# Designing a minibinder against a RusA family endodeoxyribonuclease

The target is a RusA family crossover junction endodeoxyribonuclease from Lactobacillales.

Target sequence: MEIKIVIPGQPIQQERPRSRIVQAKGKAPFVSVYDSKRSKDNKAFIASCAVQVKPDVPLDCDLEVEVIFYRELLKSFSKKKTEQALAGQLRPNTKPDIDNYVKAVFDGINGIIWKDDARVVDLKTSKYYSDKPRTEVIVRTIESQQEKLF

Starting binder: QNIKEQAEKMMRILEEAARQGLTLDEALELARQQGLAEYMINAFRRWRKWLKDNPELAGLRQQ

This is the structural model for those sequences.
């Protein structure tokens, strides 16, 4: 089984969570951890993309996932660099780091496409340039090799 | 205010609106009237606009 999710727009990394000290009367203070506004809005957009292709029940089996990030071309690129970028010969090698992109995607998909990120047992991810910046997520179910013995 | 719950509710509204022959704008207004947050309505409007601008990708989710 295969599900493909397309998330339009320039990929956005997961930003560091923010924190605030919260204290209720008569209780010890605690640290409340929360997402930045940008990360929260991005999570909502990713979720809106995911629900449009979600299975009837979130997948609860071993999964193989591929995540491909397409970053927008830079206006500073020469014509030659633009051609190299579109051919996949010039790749994004600056911040944001690819693992932070993946975190944002998984945070938005978790509980919608699959039950839990822990079910992802194979992950492949890549960064490219494109004239149509987007993220593509391909989710494939893995037939279990650990069949139950009775 | 759970994002996943709002996104799922939006999909149910859009599916019912499609059965009734409503336009996307009519469906999104119905969603607003049923209490969905503006950030969720805007997320779906942005997605729909992108598909309209990229018709070669429109079939990726439907099949």
């Amino acid at each position: 089984m295969e599900i493909k999710i397309v998330i339009p727009g320039q990929p956005i990394q997961q930003e560091r969570p923010r924190s605030r000290i919260v204290q209720a009367k008569g209780k010890a203070p605690f640290v409340s951890v929360y997402d930045s506004k940008r990360s929260k809005d991005n999570k909502a957009f990713i979720a809106s993309c995911a629900v449009q292709v979600k299975p009837d029940v979130p997948l609860d089996c071993d999964l193989e996932v591929e995540v491909i990030f397409y970053r927008e071309l830079l206006k500073s690129f020469s014509k030659k660099k633009t051609e190299q970028a579109l051919a996949g010969q010039l790749r994004p090698n600056t911040k944001p780091d690819i693992d932070n992109y993946v975190k944002a995607v998984f945070d938005g998909i978790n509980g919608i496409i699959w039950k839990d990120d822990a079910r992802v047992v194979d992950l492949k991810t890549s960064k490219y340039y494109s004239d149509k910046p987007r993220t593509e997520v391909i989710v494939r179910t893995i037939e279990s090799q650990q069949e139950k013995l009775f | 205010q759970n994002i996943k719950e709002q996104a799922e509710k939006m999909m149910r509204i859009l599916e019912e609106a499609a059965r009734q022959g409503l336009t996307l704008d009519e469906a999104l207004e119905l969603a607003r009237q049923q209490g969905l947050a503006e950030y969720m309505i805007n997320a779906f409007r942005r997605w729909r606009k992108w598909l309209k601008d990229n018709p070669e990708l429109a079939g990726l989710r439907q099949q």

All structures and effects here come from computational prediction, so real binding may differ.

## Helix 4 and the target's strands

Q: Is L57Y worth making in the binder?

A: Probably, yes: a gain in binding is predicted. In helix 4, L57 has no lasting contact with the target, whereas Y57 rests against target V6 and hydrogen-bonds to target R134. Binder L60 also reaches V6. Tyrosine likely suits this spot by offering a ring to the valine and a hydroxyl to the arginine. This candidate becomes the best design so far.

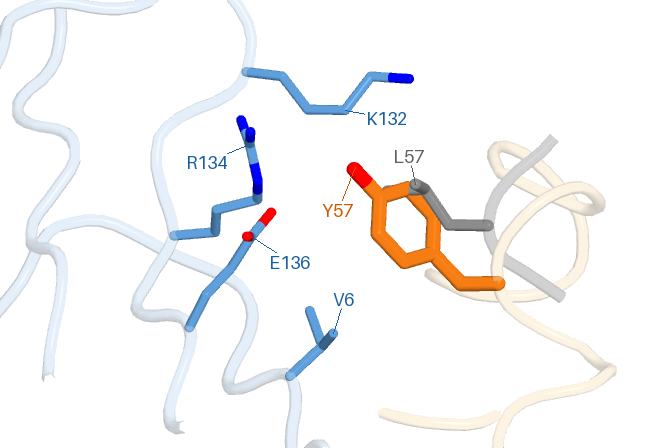
L57Y near target V6 and R134, with the old side chain gray, the new one orange and target residues blue. In every panel, a dashed line is a polar contact in that particular model; some don't hold up in repeat predictions, and the text doesn't count them.

Q: How would M11F with Y57R change the binder's engagement with the target?

A: Engagement is predicted to weaken greatly, and both substitutions are dropped. M11, in helix 1, lies against target V51 and Q52, but the candidate has no reliable placement from which to read new contacts. Arginine at 57 might be repelled by target R134, though the rigid phenylalanine could also contribute.

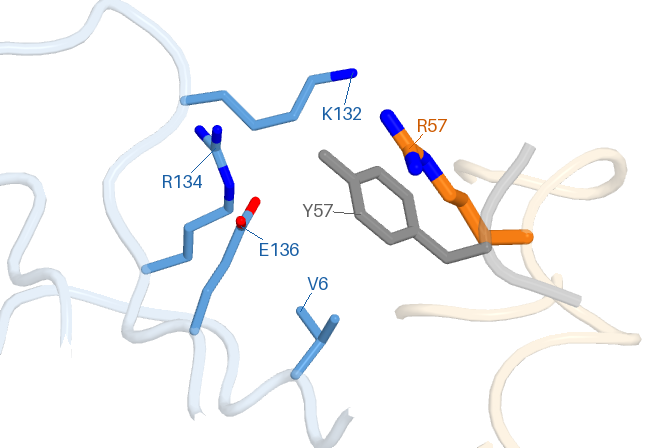
Y57R near target V6 and R134, with the variant overlaid on the earlier pose.

Q: Does the R46L, W50F, Y57H candidate bind less well than the best design so far?

A: Yes, it is predicted to bind less well and is set aside. In helix 3, R46 meets target F45 and W50 covers target V6 and P8. These two and Y57 all become smaller, which may leave gaps, but the new pose is uncertain and no substitution can be singled out.

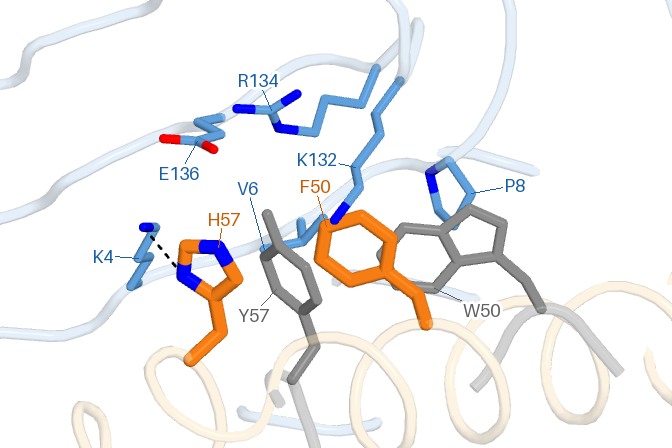
Y57H and W50F near target V6, P8 and R134.

## Helix 3 and the target's helical face

Q: Are A7L and A43F worth making together?

A: Probably not; binding is predicted to fall steeply, so the alanines stay. Binder A7, in helix 1, sits against target A47 and V51, and binder A43 against target F45. Alanine lets helices approach closely, so larger groups may push them apart. Without a dependable pose, this remains an inference.

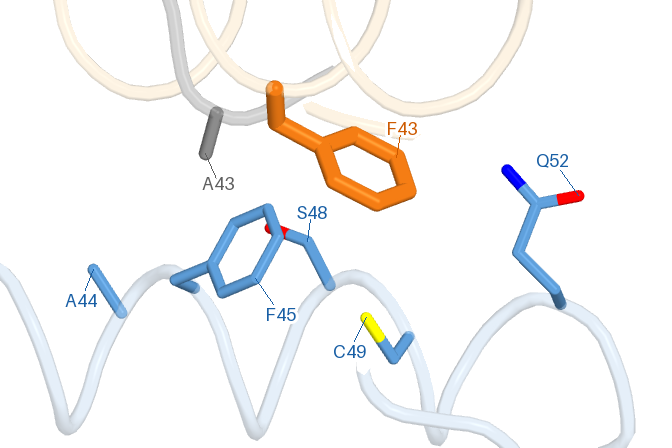
A43F near target A44, F45 and S48.

Q: What would F44L do to engagement?

A: Predicted engagement is about unchanged, and F44 is kept. Its ring touches target S48 and V51, while the smaller leucine makes no consistent contact. Binder M10 and M40 now meet S48, and binder L60 loses target K4. The neighbors may be compensating for the missing ring.

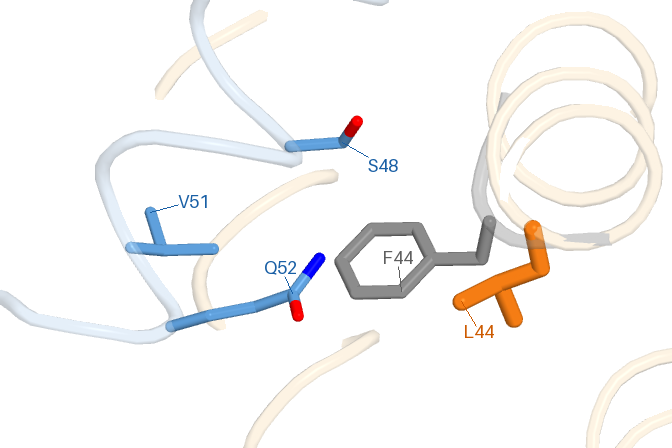
F44L beside target S48, V51 and Q52.

Q: Does the Y39W candidate bind less well than the best design so far?

A: Yes, weaker binding is expected, so tyrosine remains. Y39 lies along target K40 and A44, and the model cannot place the tryptophan candidate with confidence. Since this substitution comes alone, the loss belongs to it. The broader ring may fit poorly, or the hydroxyl may be missed.

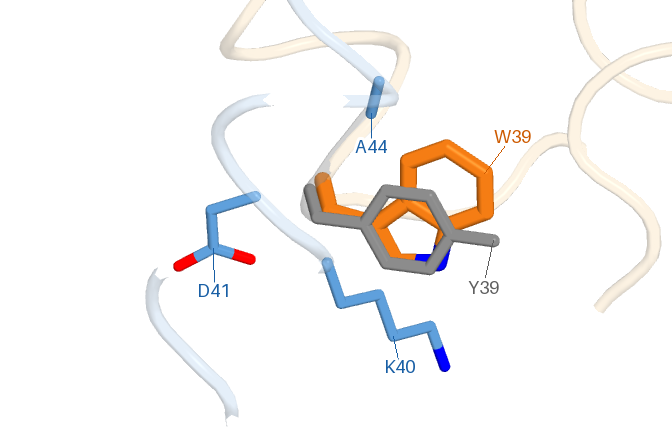
Y39W beside target K40, D41 and A44.

Q: Would M40F, R46Y and Y57Q be worth combining?

A: Probably not; a large drop in binding is predicted, and none is kept. Stiff rings replace two flexible binder side chains, M40 against target A44 and R46 against target F45. Glutamine at 57 can still hydrogen-bond but has no ring to offer target V6. The binding position is unresolved, leaving the cause open.

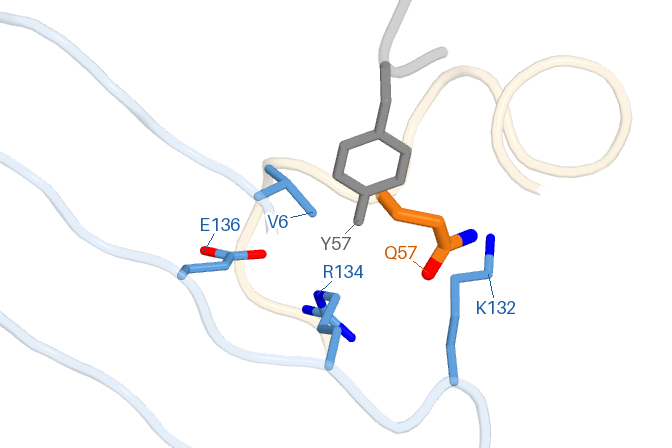
Y57Q near target V6 and R134, with the variant superimposed on the earlier pose.

## The binder's C-terminal half

Q: How would R61E alter engagement?

A: It is expected to leave engagement much as it is, and is not adopted. In the binder's tail loop, R61 only grazes target Q52 and V53, and glutamate does the same. Charge seems to matter little at so loose a contact.

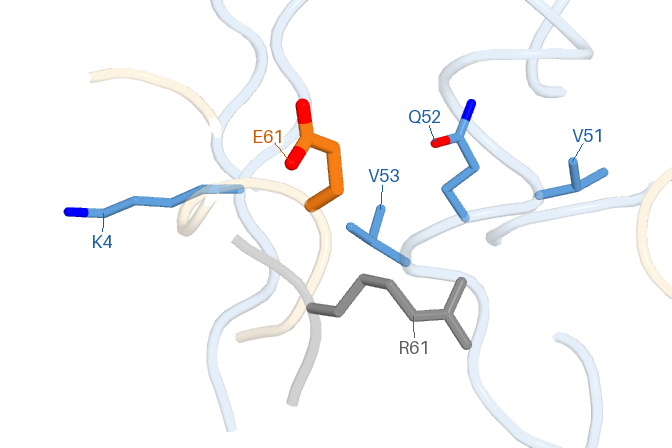
R61E near target Q52 and V53.

Q: Does the F44Y, R46F, E56D candidate bind less well than the best design so far?

A: Yes, far less well by prediction, so it is discarded. Position 44 adds a hydroxyl near target S48 and V51, and position 46 loses its charge beside target F45. Shortening E56, in helix 4, could strain its salt bridge to target K132. No trustworthy pose emerges to distinguish these possibilities.

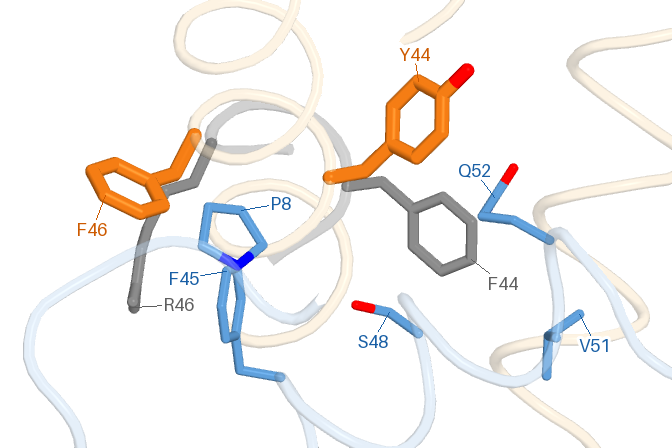
F44Y and R46F near target F45, S48 and V51.

Q: Is W50D worth making?

A: Not for binding; little change is expected, and W50 stays. Tryptophan covers target V6 and P8, while aspartate meets P8 and G9 as the binder shifts. Binder E8 gains target V51 and a salt bridge to target K54, and binder M11 gains target S48. Meanwhile, binder F44, R46 and W47 lose target V51, F45 and Q52, respectively. Gains on helix 1 seem to offset losses on helix 3.

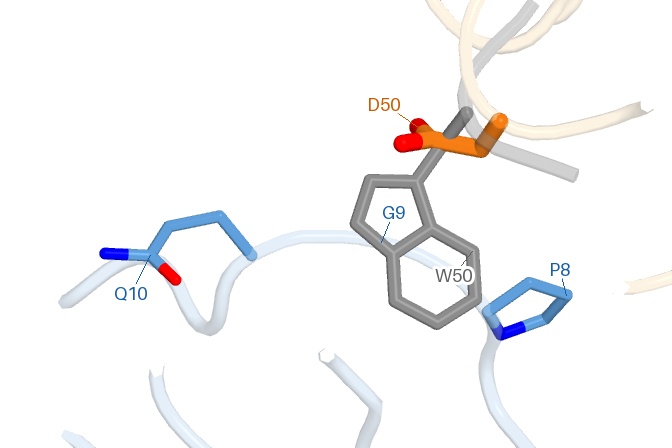
W50D near target P8 and G9, with the old binder overlaid on the new pose.

Q: How would A37P with Y57L affect engagement?

A: The pair weakens predicted engagement and is not carried forward. Binder loop position 37 has no persistent target contact as either residue. L57 touches target R134 but loses the hydrogen bond and the contact with target V6. That fits the earlier benefit of tyrosine, although proline could also disturb the loop.

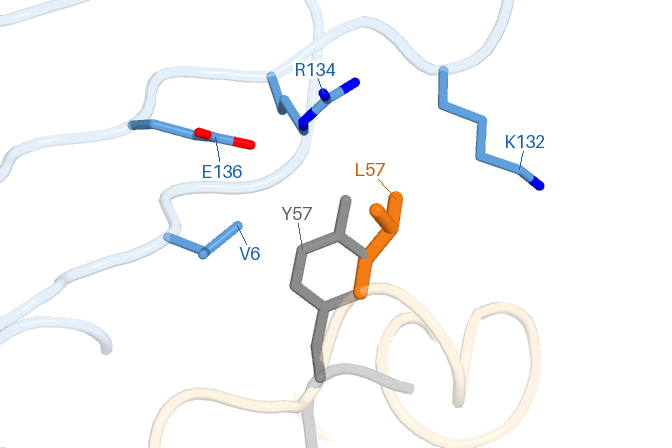
Y57L near target V6 and R134.

## Helix 1 and the opposite end of the interface

Q: Does the M11Y candidate bind less well than the best design so far?

A: No, it is predicted to bind about as well, and M11 is retained. Both side chains lie against target V51 and Q52. A ring evidently fits, which suggests that Y57R was the greater problem in the M11F candidate, though phenylalanine is never tested alone.

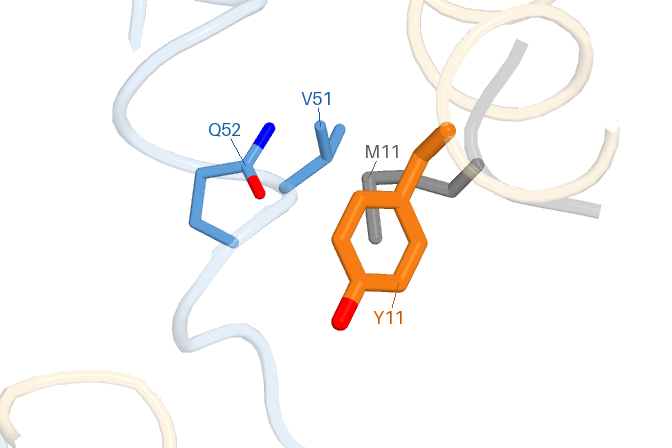
M11Y beside target V51 and Q52.

Q: Is R61A worth making?

A: Not for binding; no real change is expected, so it is left out. Alanine, like arginine, merely brushes target Q52 and V53. Together with R61E, this suggests that the arginine contributes little.

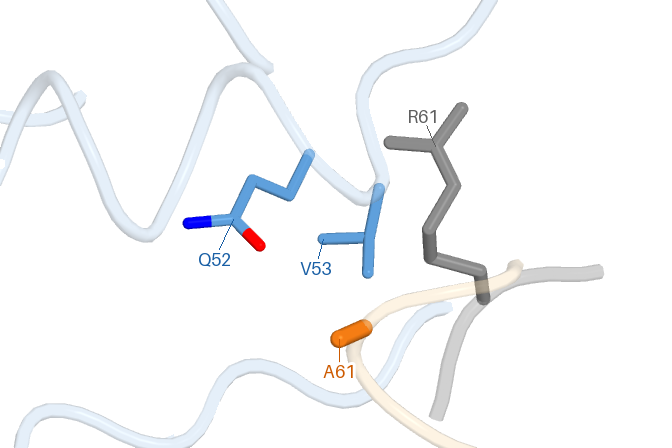
R61A near target Q52 and V53, with the old binder superimposed on the new pose.

Q: How would A7I, A43M and W50N change engagement?

A: They weaken predicted engagement sharply and are rejected. The model finds no convincing pose. Losing the W50 ring over target V6 and P8 was tolerated with aspartate, so suspicion falls more on the enlarged alanines, which face target A47, V51 and F45. Crowding is plausible but unproven.

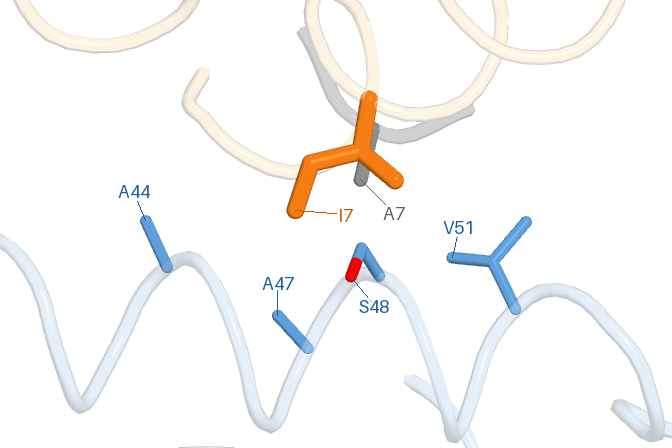
A7I near target A47 and V51.

Q: Does the M40Q, Y57A candidate bind less well than the best design so far?

A: Yes, its predicted binding is weaker, and it goes no further. Glutamine puts a polar group where M40 meets target A44, and alanine removes the side chain that spans target V6 and R134. Either could hurt, and the pose is too uncertain to tell.

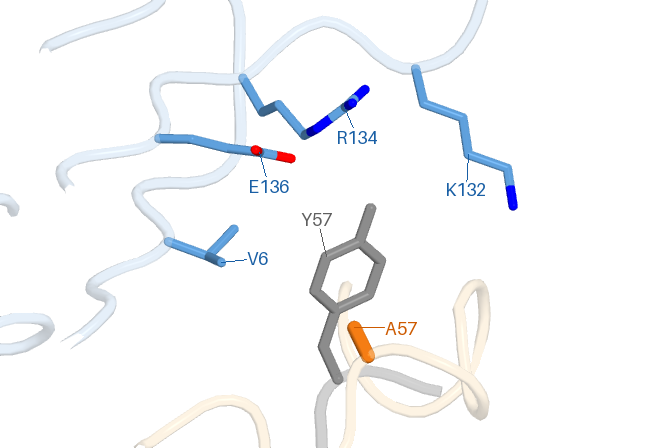
Y57A near target V6 and R134.

Q: Are K4P and K9E worth making in the binder?

A: Probably, yes: a large gain in binding is predicted, making this the best design so far. Binder K4 touches target G111 and I112, while P4 keeps only I112. Position 9 stays clear of the target. Binder A43 gains target A44, but W47 loses target P8, and N54 and Y57 lose their hydrogen bonds to target K132 and R134.

These contacts do not explain the gain. Proline can suit a helix's first turn, and reduced positive charge may help against a lysine-rich target, but neither substitution is tested separately.

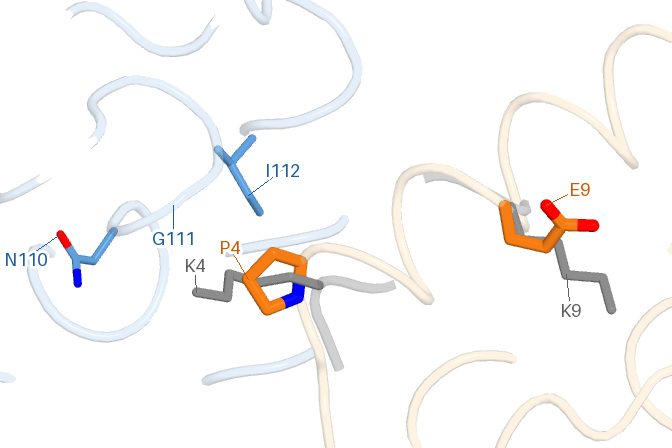
K4P and K9E, shown with target N110, G111 and I112.

Q: How would W47L, D53K and R61F change engagement?

A: They strengthen predicted engagement, and all three are carried forward. In helix 3, L47 keeps tryptophan's contacts with target C49 and Q52 and adds P8, while position 53 remains off the interface. R61 touches only target Q52, whereas F61 also reaches V6 and C49. Binder N54 regains its hydrogen bond to target K132, and Y57 leans on target R134. Leucine and phenylalanine may fill this largely nonpolar patch well together, though the credit cannot be divided.

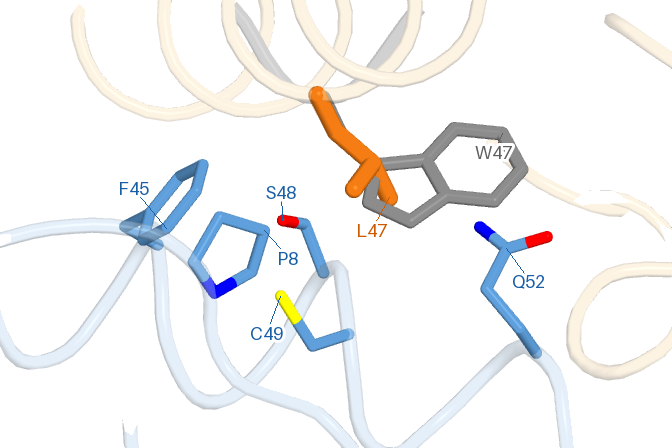
W47L near target P8, C49 and Q52.

## The whole interface

The best design overall carries K4P, K9E, W47L, D53K, L57Y and R61F. It has a confidently modelled interface and is predicted to bind far better than the starting design.

Final binder: QNIPEQAEEMMRILEEAARQGLTLDEALELARQQGLAEYMINAFRRLRKWLKKNPEYAGLFQQ

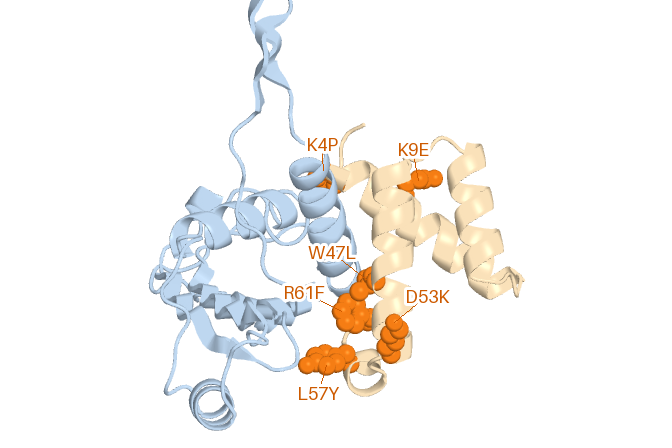
The final complex, with the target pale blue, the binder pale orange and side chains that differ from the start as orange spheres.

Against the target's helical face, the predictions favor small residues at binder positions 7 and 43 and tyrosine over tryptophan at 39. Binder I3, M11, M40, F44 and R46 complete this surface, although tyrosine at 11 and leucine at 44 are tolerated. P4, beside target I112, is favored together with E9.

Over target V6, P8, C49 and Q52, they favor nonpolar L47 and F61, introduced alongside K53, while W50 appears replaceable. Y57, bridging target V6 and R134, has the clearest individual support. Nearby, polar N54 and acidic E56 pair with target K132.

The predictions argue against enlarging both alanines, replacing Y57 or exchanging R46 for leucine or a ring, though each of these warnings rests on candidates with several substitutions.